The target is a bacterial UspA domain-containing protein.

Target sequence: MKSLNKILLNLDAAVESQHALDFAVFLAKNCSATIIAVNIVNKNVVTNLARFSDNSIAEIEVELEENGWRYLYDAEEKAKSQEARIVIIQEYGYPEQALPKLAAEYKVDMIIIGQNPQIRKDVVQGKIAEQLIEHAPCAVLVVN

Starting binder: MKKPLEELKADFSLYLGGKKISVENNVKIYLEDIDDEYVERVIEFSNGVKWSHIRKKKDVKDI

The predicted pose of the binder on its target:
């Protein structure tokens, strides 16, 4: 029977990321597991926003980086308030590549992501979850 | 003997090896005796998939 010691939690702008955080904290405090909370500044999102904005790529990256740290600090505060162990990190890249790589690197037992239950597979965010589920080296928990 | 600790109801799906293995709204946490010195803390999803930790009884607050 496996133990649950490390949880990789993806935090982004989605409302469901907060539901995923709550789930991760529940598991971590009950299992004495460590949450590794990650925000990934998505290079595809940066590129797409740059196409429709007067802002430079660098300006968009700074904005997304700042928003990402806000999610991470809020998660850290919530986890610590419930005595759940947490580590926060930010990465640049593509979530469908970065999450499986981080999960393997940190030898996590579970990846937790939030996802809108009505999202279709043919949109970008639906494809990320599908790729993650297919390629993750561990259990994937999708919280709605 | 199982000693229930907590239960979480939430909207989720659990996947292992690319396959959906749980669609229920429920996760249960409980303790299960092993012997005089050890207890097992179990996290059970509604379809019977489990994670657990073996703990010394002297280190567990809930006993």
């Amino acid at each position: 029977m496996k133990s649950l010691n490390k949880i990789l939690l993806n935090l982004d702008a989605a409302v469901e990321s907060q539901h995923a955080l709550d789930f991760a904290v529940f598991l971590a405090k009950n299992c004495s597991a460590t949450i590794i909370a990650v925000n990934i500044v998505n290079k595809n999102v940066v590129t797409n926003l740059a196409r429709f904005s007067d802002n430079s790529i660098a300006e968009i990256e700074v904005e997304l980086e700042e928003n990402g740290w806000r999610y991470l600090y809020d998660a850290e505060e919530k986890a610590k308030s419930q005595e759940a162990r947490i580590v926060i990190i930010q990465e640049y890249g593509y979530p469908e590549q970065a999450l499986p790589k981080l999960a393997a690197e940190y030898k996590v037992d579970m990846i937790i992501i939030g996802q809108n239950p009505q999202i279709r597979k043919d949109v970008v965010q639906g494809k990320i979850a599908e790729q993650l589920i297919e390629h993750a080296p561990c259990a994937v928990l999708v919280v709605n | 003997m199982k000693k229930p600790l907590e239960e979480l109801k939430a909207d989720f799906s659990l996947y292992l090896g690319g396959k959906k293995i749980s669609v229920e709204n429920n996760v249960k946490i409980y303790l299960e005796d092993i012997d005089d010195e050890y207890v097992e803390r179990v996290i059970e999803f509604s379809n019977g998939v489990k994670w657990s930790h073996i703990r010394k009884k002297k280190d567990v607050k809930d006993i």

Every structure and binding outcome here comes from prediction, not measurement.

Trial 1 changes binder Leu14 to Glu and Arg41 to Glu. Leu14 rests against target Leu141, and Arg41 hydrogen-bonds to the backbone of target Asn30. Given these mutations, the model expects greatly diminished binding, so the starting binder remains the working design. The variant cannot be placed reliably. A carboxylate plausibly suits neither site, being costly to bury against leucine and unable to donate a hydrogen bond.

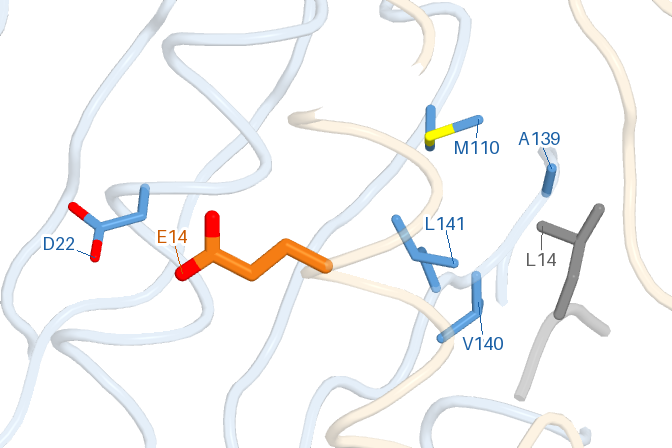
Leu14 to Glu, overlaid on the earlier pose near target Met110, Ala139 and Leu141, with the old side chain gray, the new one orange and target residues blue. The close-ups each come from a single predicted structure, whose polar contacts are dashed; only those that persist from model to model count as bonds in the text.

Trial 2 changes Arg41 to Lys and His53 to Asn. Arg41 bonds to target Asn30, while His53 touches target Ser3, Leu4 and Cys31 and hydrogen-bonds to Leu4 and Asn5. With both applied, predicted binding is enhanced, and they enter the working design. Both replacements keep those hydrogen bonds, though Asn53 nestles against Cys31 alone. Smaller donors may fit more easily, but neither mutation can be credited separately.

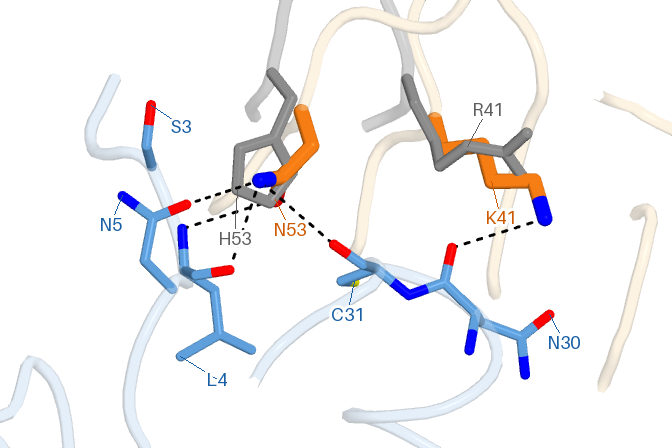
His53 to Asn and Arg41 to Lys, with target Leu4, Asn5, Asn30 and Cys31.

Trial 3 changes Leu8 to Tyr and Ser13 to Lys. Leu8 lies against target Phe23 and Phe26, and Ser13 pairs backbone to backbone with target Val142. So mutated, the binder is expected to bind worse, and the pair is dropped. Tyr8 retains both partners and Lys13 adds a hydrogen bond to target Asn144, but binder Glu6 and Val27 lose contacts with the target helix. The larger ring may displace its neighbors.

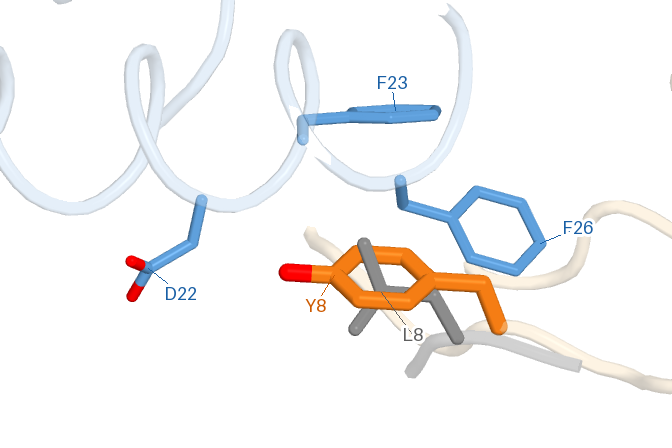
Leu8 to Tyr, beside target Asp22, Phe23 and Phe26.

Trial 4 changes Trp51 to Phe and Ser52 to Glu. Trp51 touches target Lys2, Leu4, Met110 and Ala139; Ser52 touches target Met1 and pairs with the Lys2 backbone. The bottom line is essentially unaffected predicted binding, and the working design stands. Phe51 no longer reaches Ala139, while Glu52 adds a backbone hydrogen bond to target Ser3. Small losses and gains may cancel.

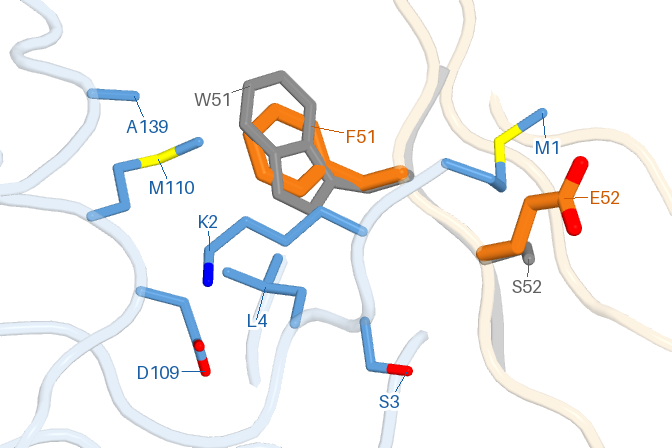
Trp51 to Phe and Ser52 to Glu, with target Met1 through Leu4, Met110 and Ala139.

Trial 5 changes Glu6 to Ala and Ala10 to Gln. Glu6 leans on target Phe26 and Asn30, and Ala10, in a loop, on target Phe23. In the modelled complex, this variant is predicted to bind more favorably than the working design and replaces it. Ala6 keeps Phe26, Gln10 spans target Phe23 and Val143, and binder Lys61 gains a salt bridge to target Glu83. Removing a charge beside an aromatic ring, or extending the loop's reach, may outweigh the contacts lost elsewhere.

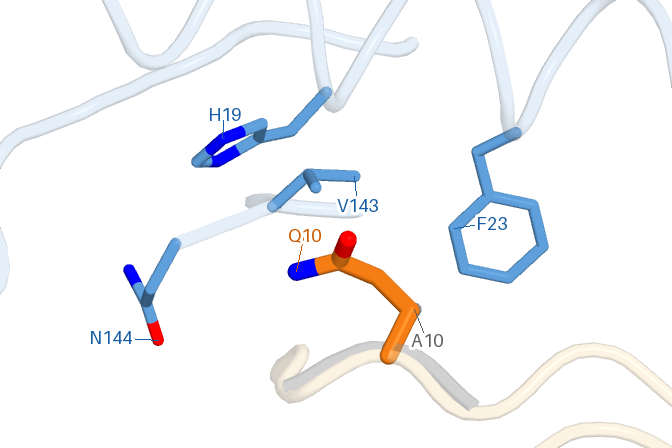
Ala10 to Gln, among target His19, Phe23, Val143 and Asn144.

Trial 6 changes Ser13 to Leu and Tyr15 to Asp. Their backbones pair with target Val142 and Val140, respectively, and the tyrosine covers both valines and target Ile133. Predicted affinity turns out far lower, and neither mutation is kept. No dependable binding arrangement emerges. Putting a short, charged side chain on that hydrophobic patch is a likely cause, though Leu13 may contribute.

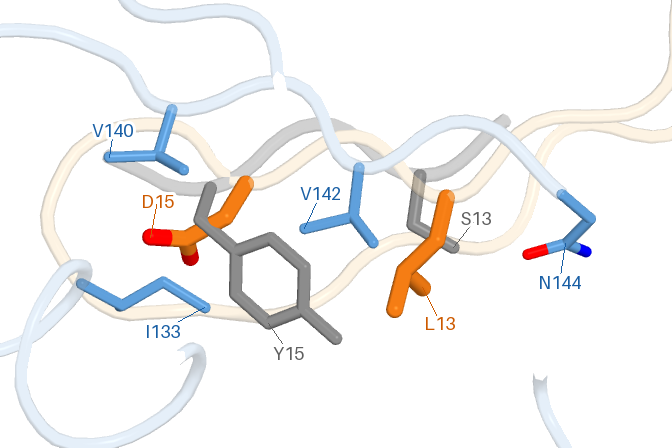
Tyr15 to Asp and Ser13 to Leu, with target Ile133, Val140 and Val142.

Trial 7 changes Asp11 to Pro and Leu16 to Gln. Asp11 makes a backbone hydrogen bond with target Asn144, and Leu16 touches target Ala139. Given this pair, the model expects greatly improved binding, and both are carried forward. Those contacts persist, while binder Gln10, Leu14 and Phe45 pick up target His19, Leu141 and Met110, respectively. Proline may stiffen the loop and remove a charge near the target's C-terminus, or glutamine may better suit the interface edge.

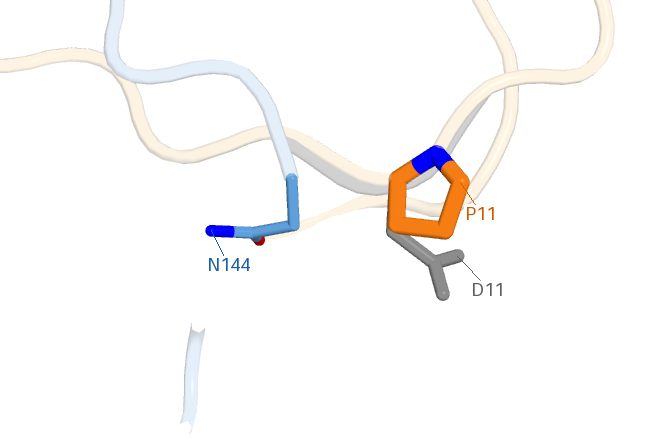
Asp11 to Pro, next to target Asn144.

Trial 8 changes Ser13 to Lys and Trp51 to Phe. Ser13 pairs with target Val142, and Trp51 now touches target Lys2, Ser3, Leu4, Asp109, Met110 and Ala139. With both applied, predicted binding is roughly maintained, and the working design stays. Lys13 preserves the backbone bond, and Phe51 keeps Lys2, Leu4 and Met110. New contacts elsewhere, including binder Phe45 with target Phe23, may offset the smaller ring.

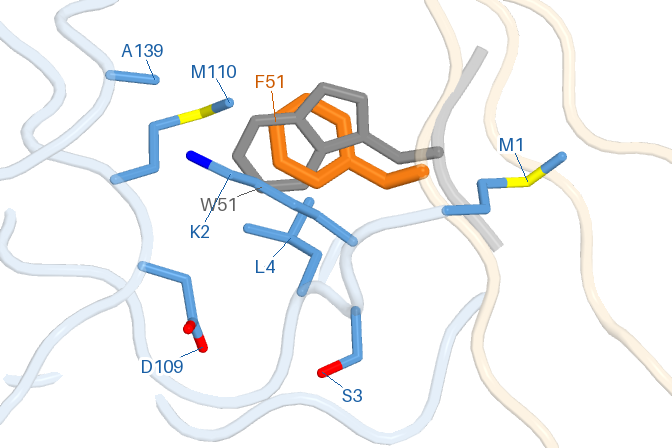
Trp51 to Phe, with target Lys2, Leu4, Met110 and Ala139.

Trial 9 repeats Trp51 to Phe and Ser52 to Glu on the current working design, where both residues line the target's N-terminal segment. This time the binder is expected to bind far worse, and the pair is rejected. The new residues make the same contacts as in trial 4, but binder Phe45 loses target Met110. That contact was absent from the earlier working design, which may explain why the pair now costs more.

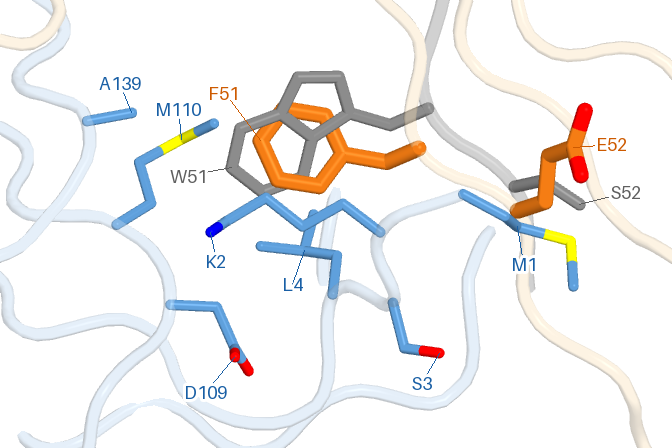
Trp51 to Phe and Ser52 to Glu, beside target Met1 through Leu4 and Met110.

Trial 10 changes Ser13 to Lys and Val27 to Ala. Ser13 pairs with target Val142, and Val27 meets target Phe23 and Phe26. The predicted result is much poorer binding, so neither is adopted. Both positions keep their partners, but binder Ile43 loses target Leu4 and Cys31, and Phe45 loses target Met110. Since Lys13 is tolerated in trial 8, the likelier cause is alanine leaving the sheet underpacked.

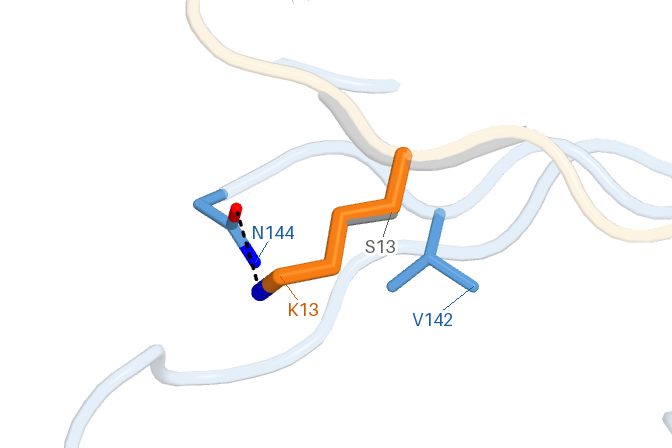
Ser13 to Lys, near target Val142 and Asn144.

Trial 11 changes Leu8 to Tyr and Trp51 to Phe. Leu8 sits on target Phe23 and Phe26, and Trp51 on the patch around target Leu4 and Met110. The variant is predicted to bind far less favorably than the working design and is set aside. Tyr8 adds target Asp22, Phe51 covers less surface, and binder Gln10 loses target His19. As in trial 3, tyrosine may crowd the helix.

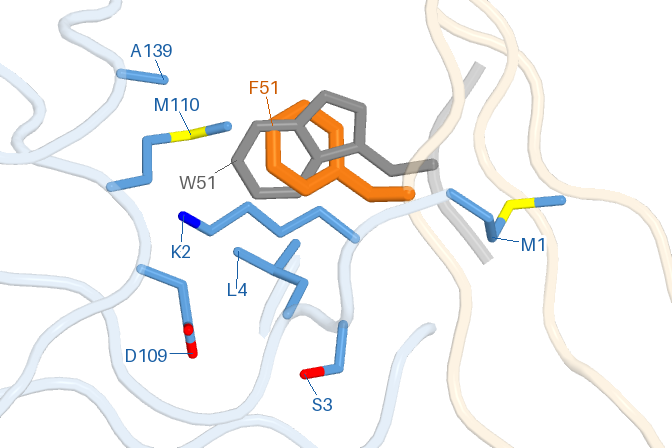
Trp51 to Phe, among target Lys2, Leu4, Asp109 and Met110.

Trial 12 changes Ser13 to Lys and Ser52 to Glu, whose backbones pair with target Val142 and Lys2. Computed affinity comes out much lower, and both serines stay. The pairings survive and Lys13 bonds to target Asn144, yet binder Phe45 again leaves target Met110. Together with trials 8 and 9, this casts suspicion on Glu52, although its own contacts offer no explanation.

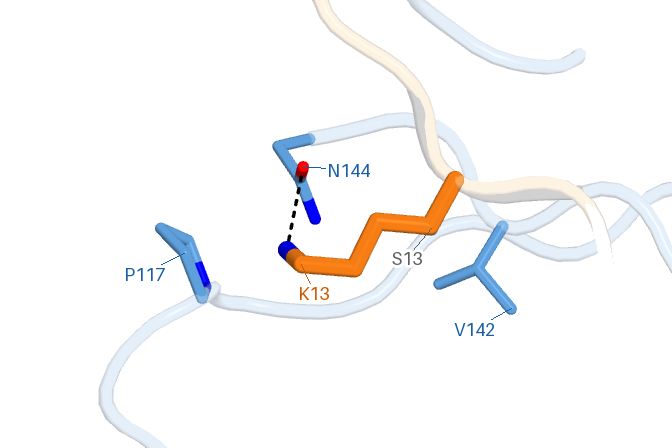
Ser13 to Lys, with target Pro117, Val142 and Asn144.

Trial 13 changes Glu7 to Ser and Leu8 to Thr. Glu7 only grazes target Phe26, whereas Leu8 engages both it and target Phe23. Given these mutations, the model expects sharply diminished binding, and the working design holds. Both positions keep their neighbors, but binder Gln16 and Phe45 lose target Ala139 and Met110. Threonine, shorter and more polar, probably covers the rings less well.

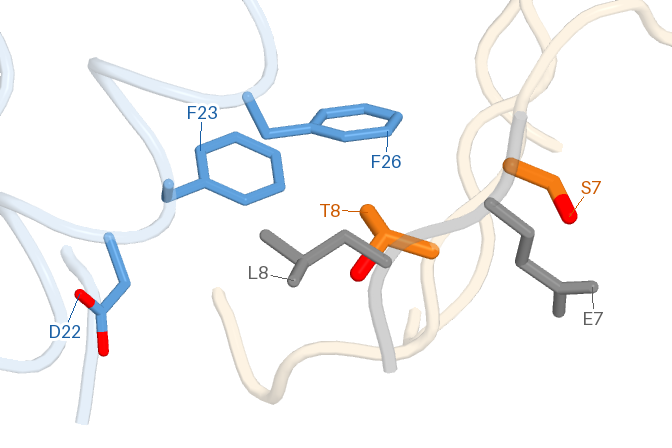
Leu8 to Thr and Glu7 to Ser, beside target Asp22, Phe23 and Phe26.

Trial 14 changes Leu14 to Ile and Trp51 to Leu. Leu14 contacts target Leu141, and Trp51 stretches from target Lys2 to Met110 and Ala139. With both applied, predicted binding is greatly reduced, and they are discarded. Ile14 still meets Leu141, but Leu51 retains only Lys2, suggesting that this patch needs a broad aromatic face.

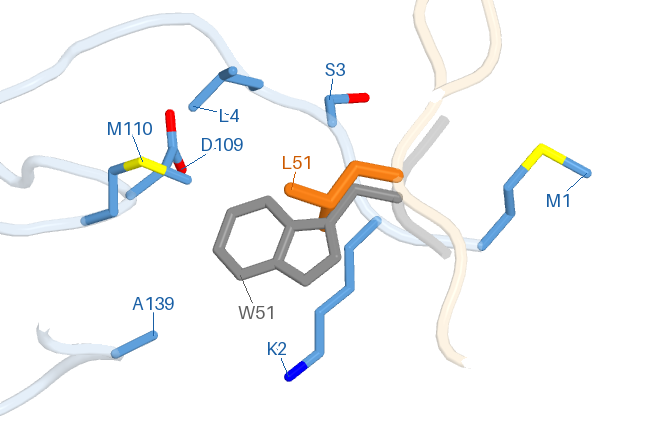
Trp51 to Leu, with target Lys2, Leu4, Met110 and Ala139.

Trial 15 changes Gln16 to Lys and Trp51 to Phe. Both original residues touch target Ala139. With these replacements, the binder is expected to bind much worse, so neither is retained. Lys16 finds no lasting partner, Phe51 falls short of Ala139, and binder Phe45 loses target Met110. Uncovering Ala139 from both sides may be the cost.

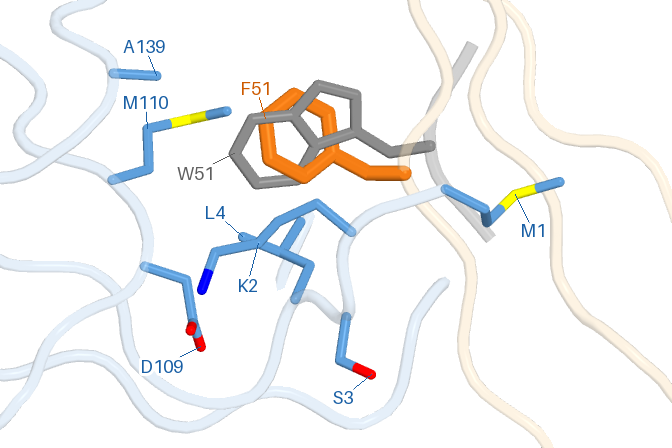
Trp51 to Phe, near target Leu4, Asp109, Met110 and Ala139.

Trial 16 changes Pro11 to Phe and Leu14 to Phe. Pro11 bonds through its backbone to target Asn144, and Leu14 rests on target Leu141. The bottom line is far poorer predicted binding, leaving the working design unchanged. The bond remains and Phe14 adds target Ala139, but binder Gln10 and Phe45 lose target His19 and Met110. A looser loop or a bulkier strand could shift the binder.

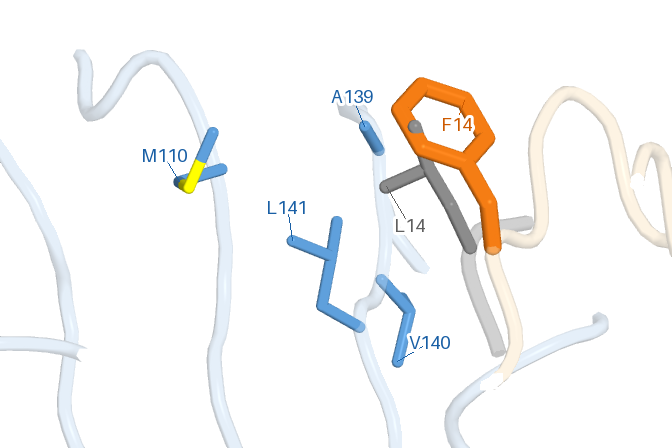
Leu14 to Phe, with target Met110, Ala139 and Leu141.

Trial 17 changes Phe12 to Val and Gly18 to Phe. Phe12 bridges target Phe23 and Leu141, while Gly18, in a loop, brushes target Ile133 and Glu134. In the modelled complex, this variant is expected to bind far less favorably and is dropped. Val12 adds target Val143 and Phe18 settles against Glu134, but binder Val27, Ile43 and Phe45 all lose contacts. A peripheral ring probably cannot replace a central one.

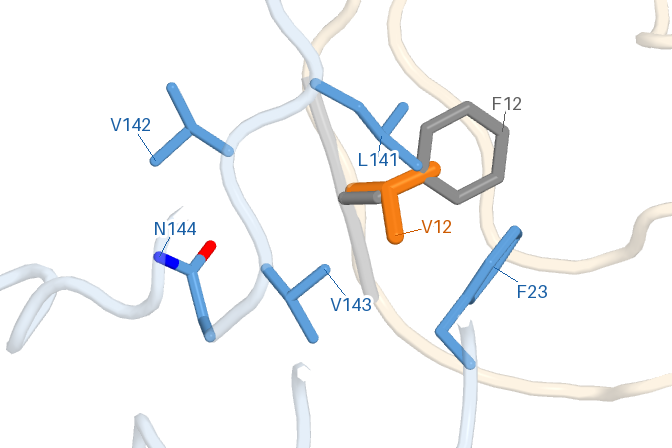
Phe12 to Val, among target Phe23, Leu141 and Val143.

Trial 18 changes Leu8 to Trp and Ser52 to Asn. Leu8 touches target Phe23 and Phe26, and Ser52 target Met1 and Lys2. Predicted affinity turns out far lower, and the pair is rejected. Asn52 keeps the serine's contacts and Trp8 adds target Asp22, but binder Gln10 loses target His19, Phe23 and Val143. The bulky indole may push that loop away.

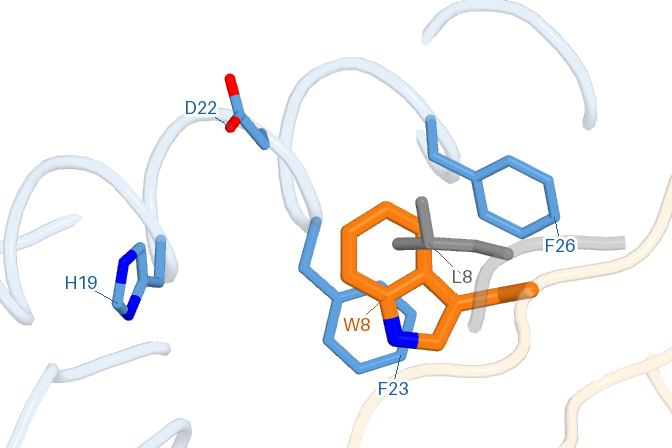
Leu8 to Trp, beside target His19, Asp22, Phe23 and Phe26.

The best design is the working design from trial 7, predicted to bind far better than the start. It carries Glu6 to Ala, Ala10 to Gln, Asp11 to Pro, Leu16 to Gln, Arg41 to Lys and His53 to Asn.

Best binder: MKKPLAELKQPFSLYQGGKKISVENNVKIYLEDIDDEYVEKVIEFSNGVKWSNIRKKKDVKDI

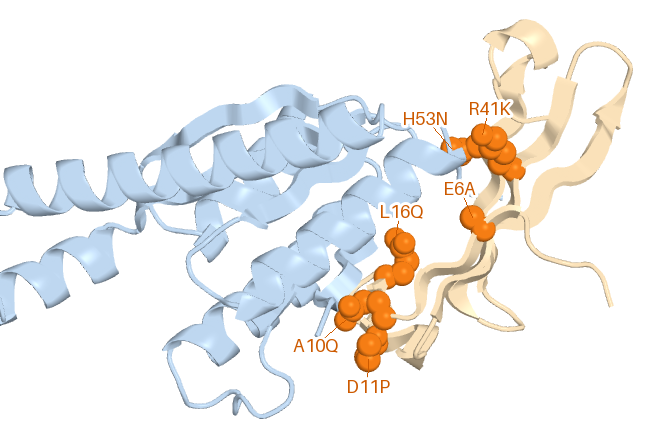
The whole final complex, with the target pale blue, the binder pale orange and side chains that differ from the start as orange spheres.

The predictions favor a binder that pairs backbones with the target in two places: binder positions 11, 13 and 15 along target Val140 to Asn144, and position 52 against target Lys2. Hydrophobic side chains surround these pairings. Binder Leu8, Phe12 and Val27 cover the target's Phe23 and Phe26 patch, Leu14 meets target Leu141, and Tyr15 covers target Ile133 and Val142. An aromatic at binder position 51, most safely Trp, joins Phe45 at target Met110. Around the rim, the favored binder residues, all introduced in pairs, are a small Ala6, a rigid Pro11, neutral polar Gln10 and Gln16, and hydrogen-bond donors Lys41 and Asn53.

The predictions disfavor variants with acids at binder positions 14, 15 or 41, large rings or threonine at 8, smaller residues at 12 or 27, lysine at 16 or leucine at 51. Lys13, Phe51 and Glu52 are tolerated only in some combinations, so each needs checking again whenever the surrounding design changes.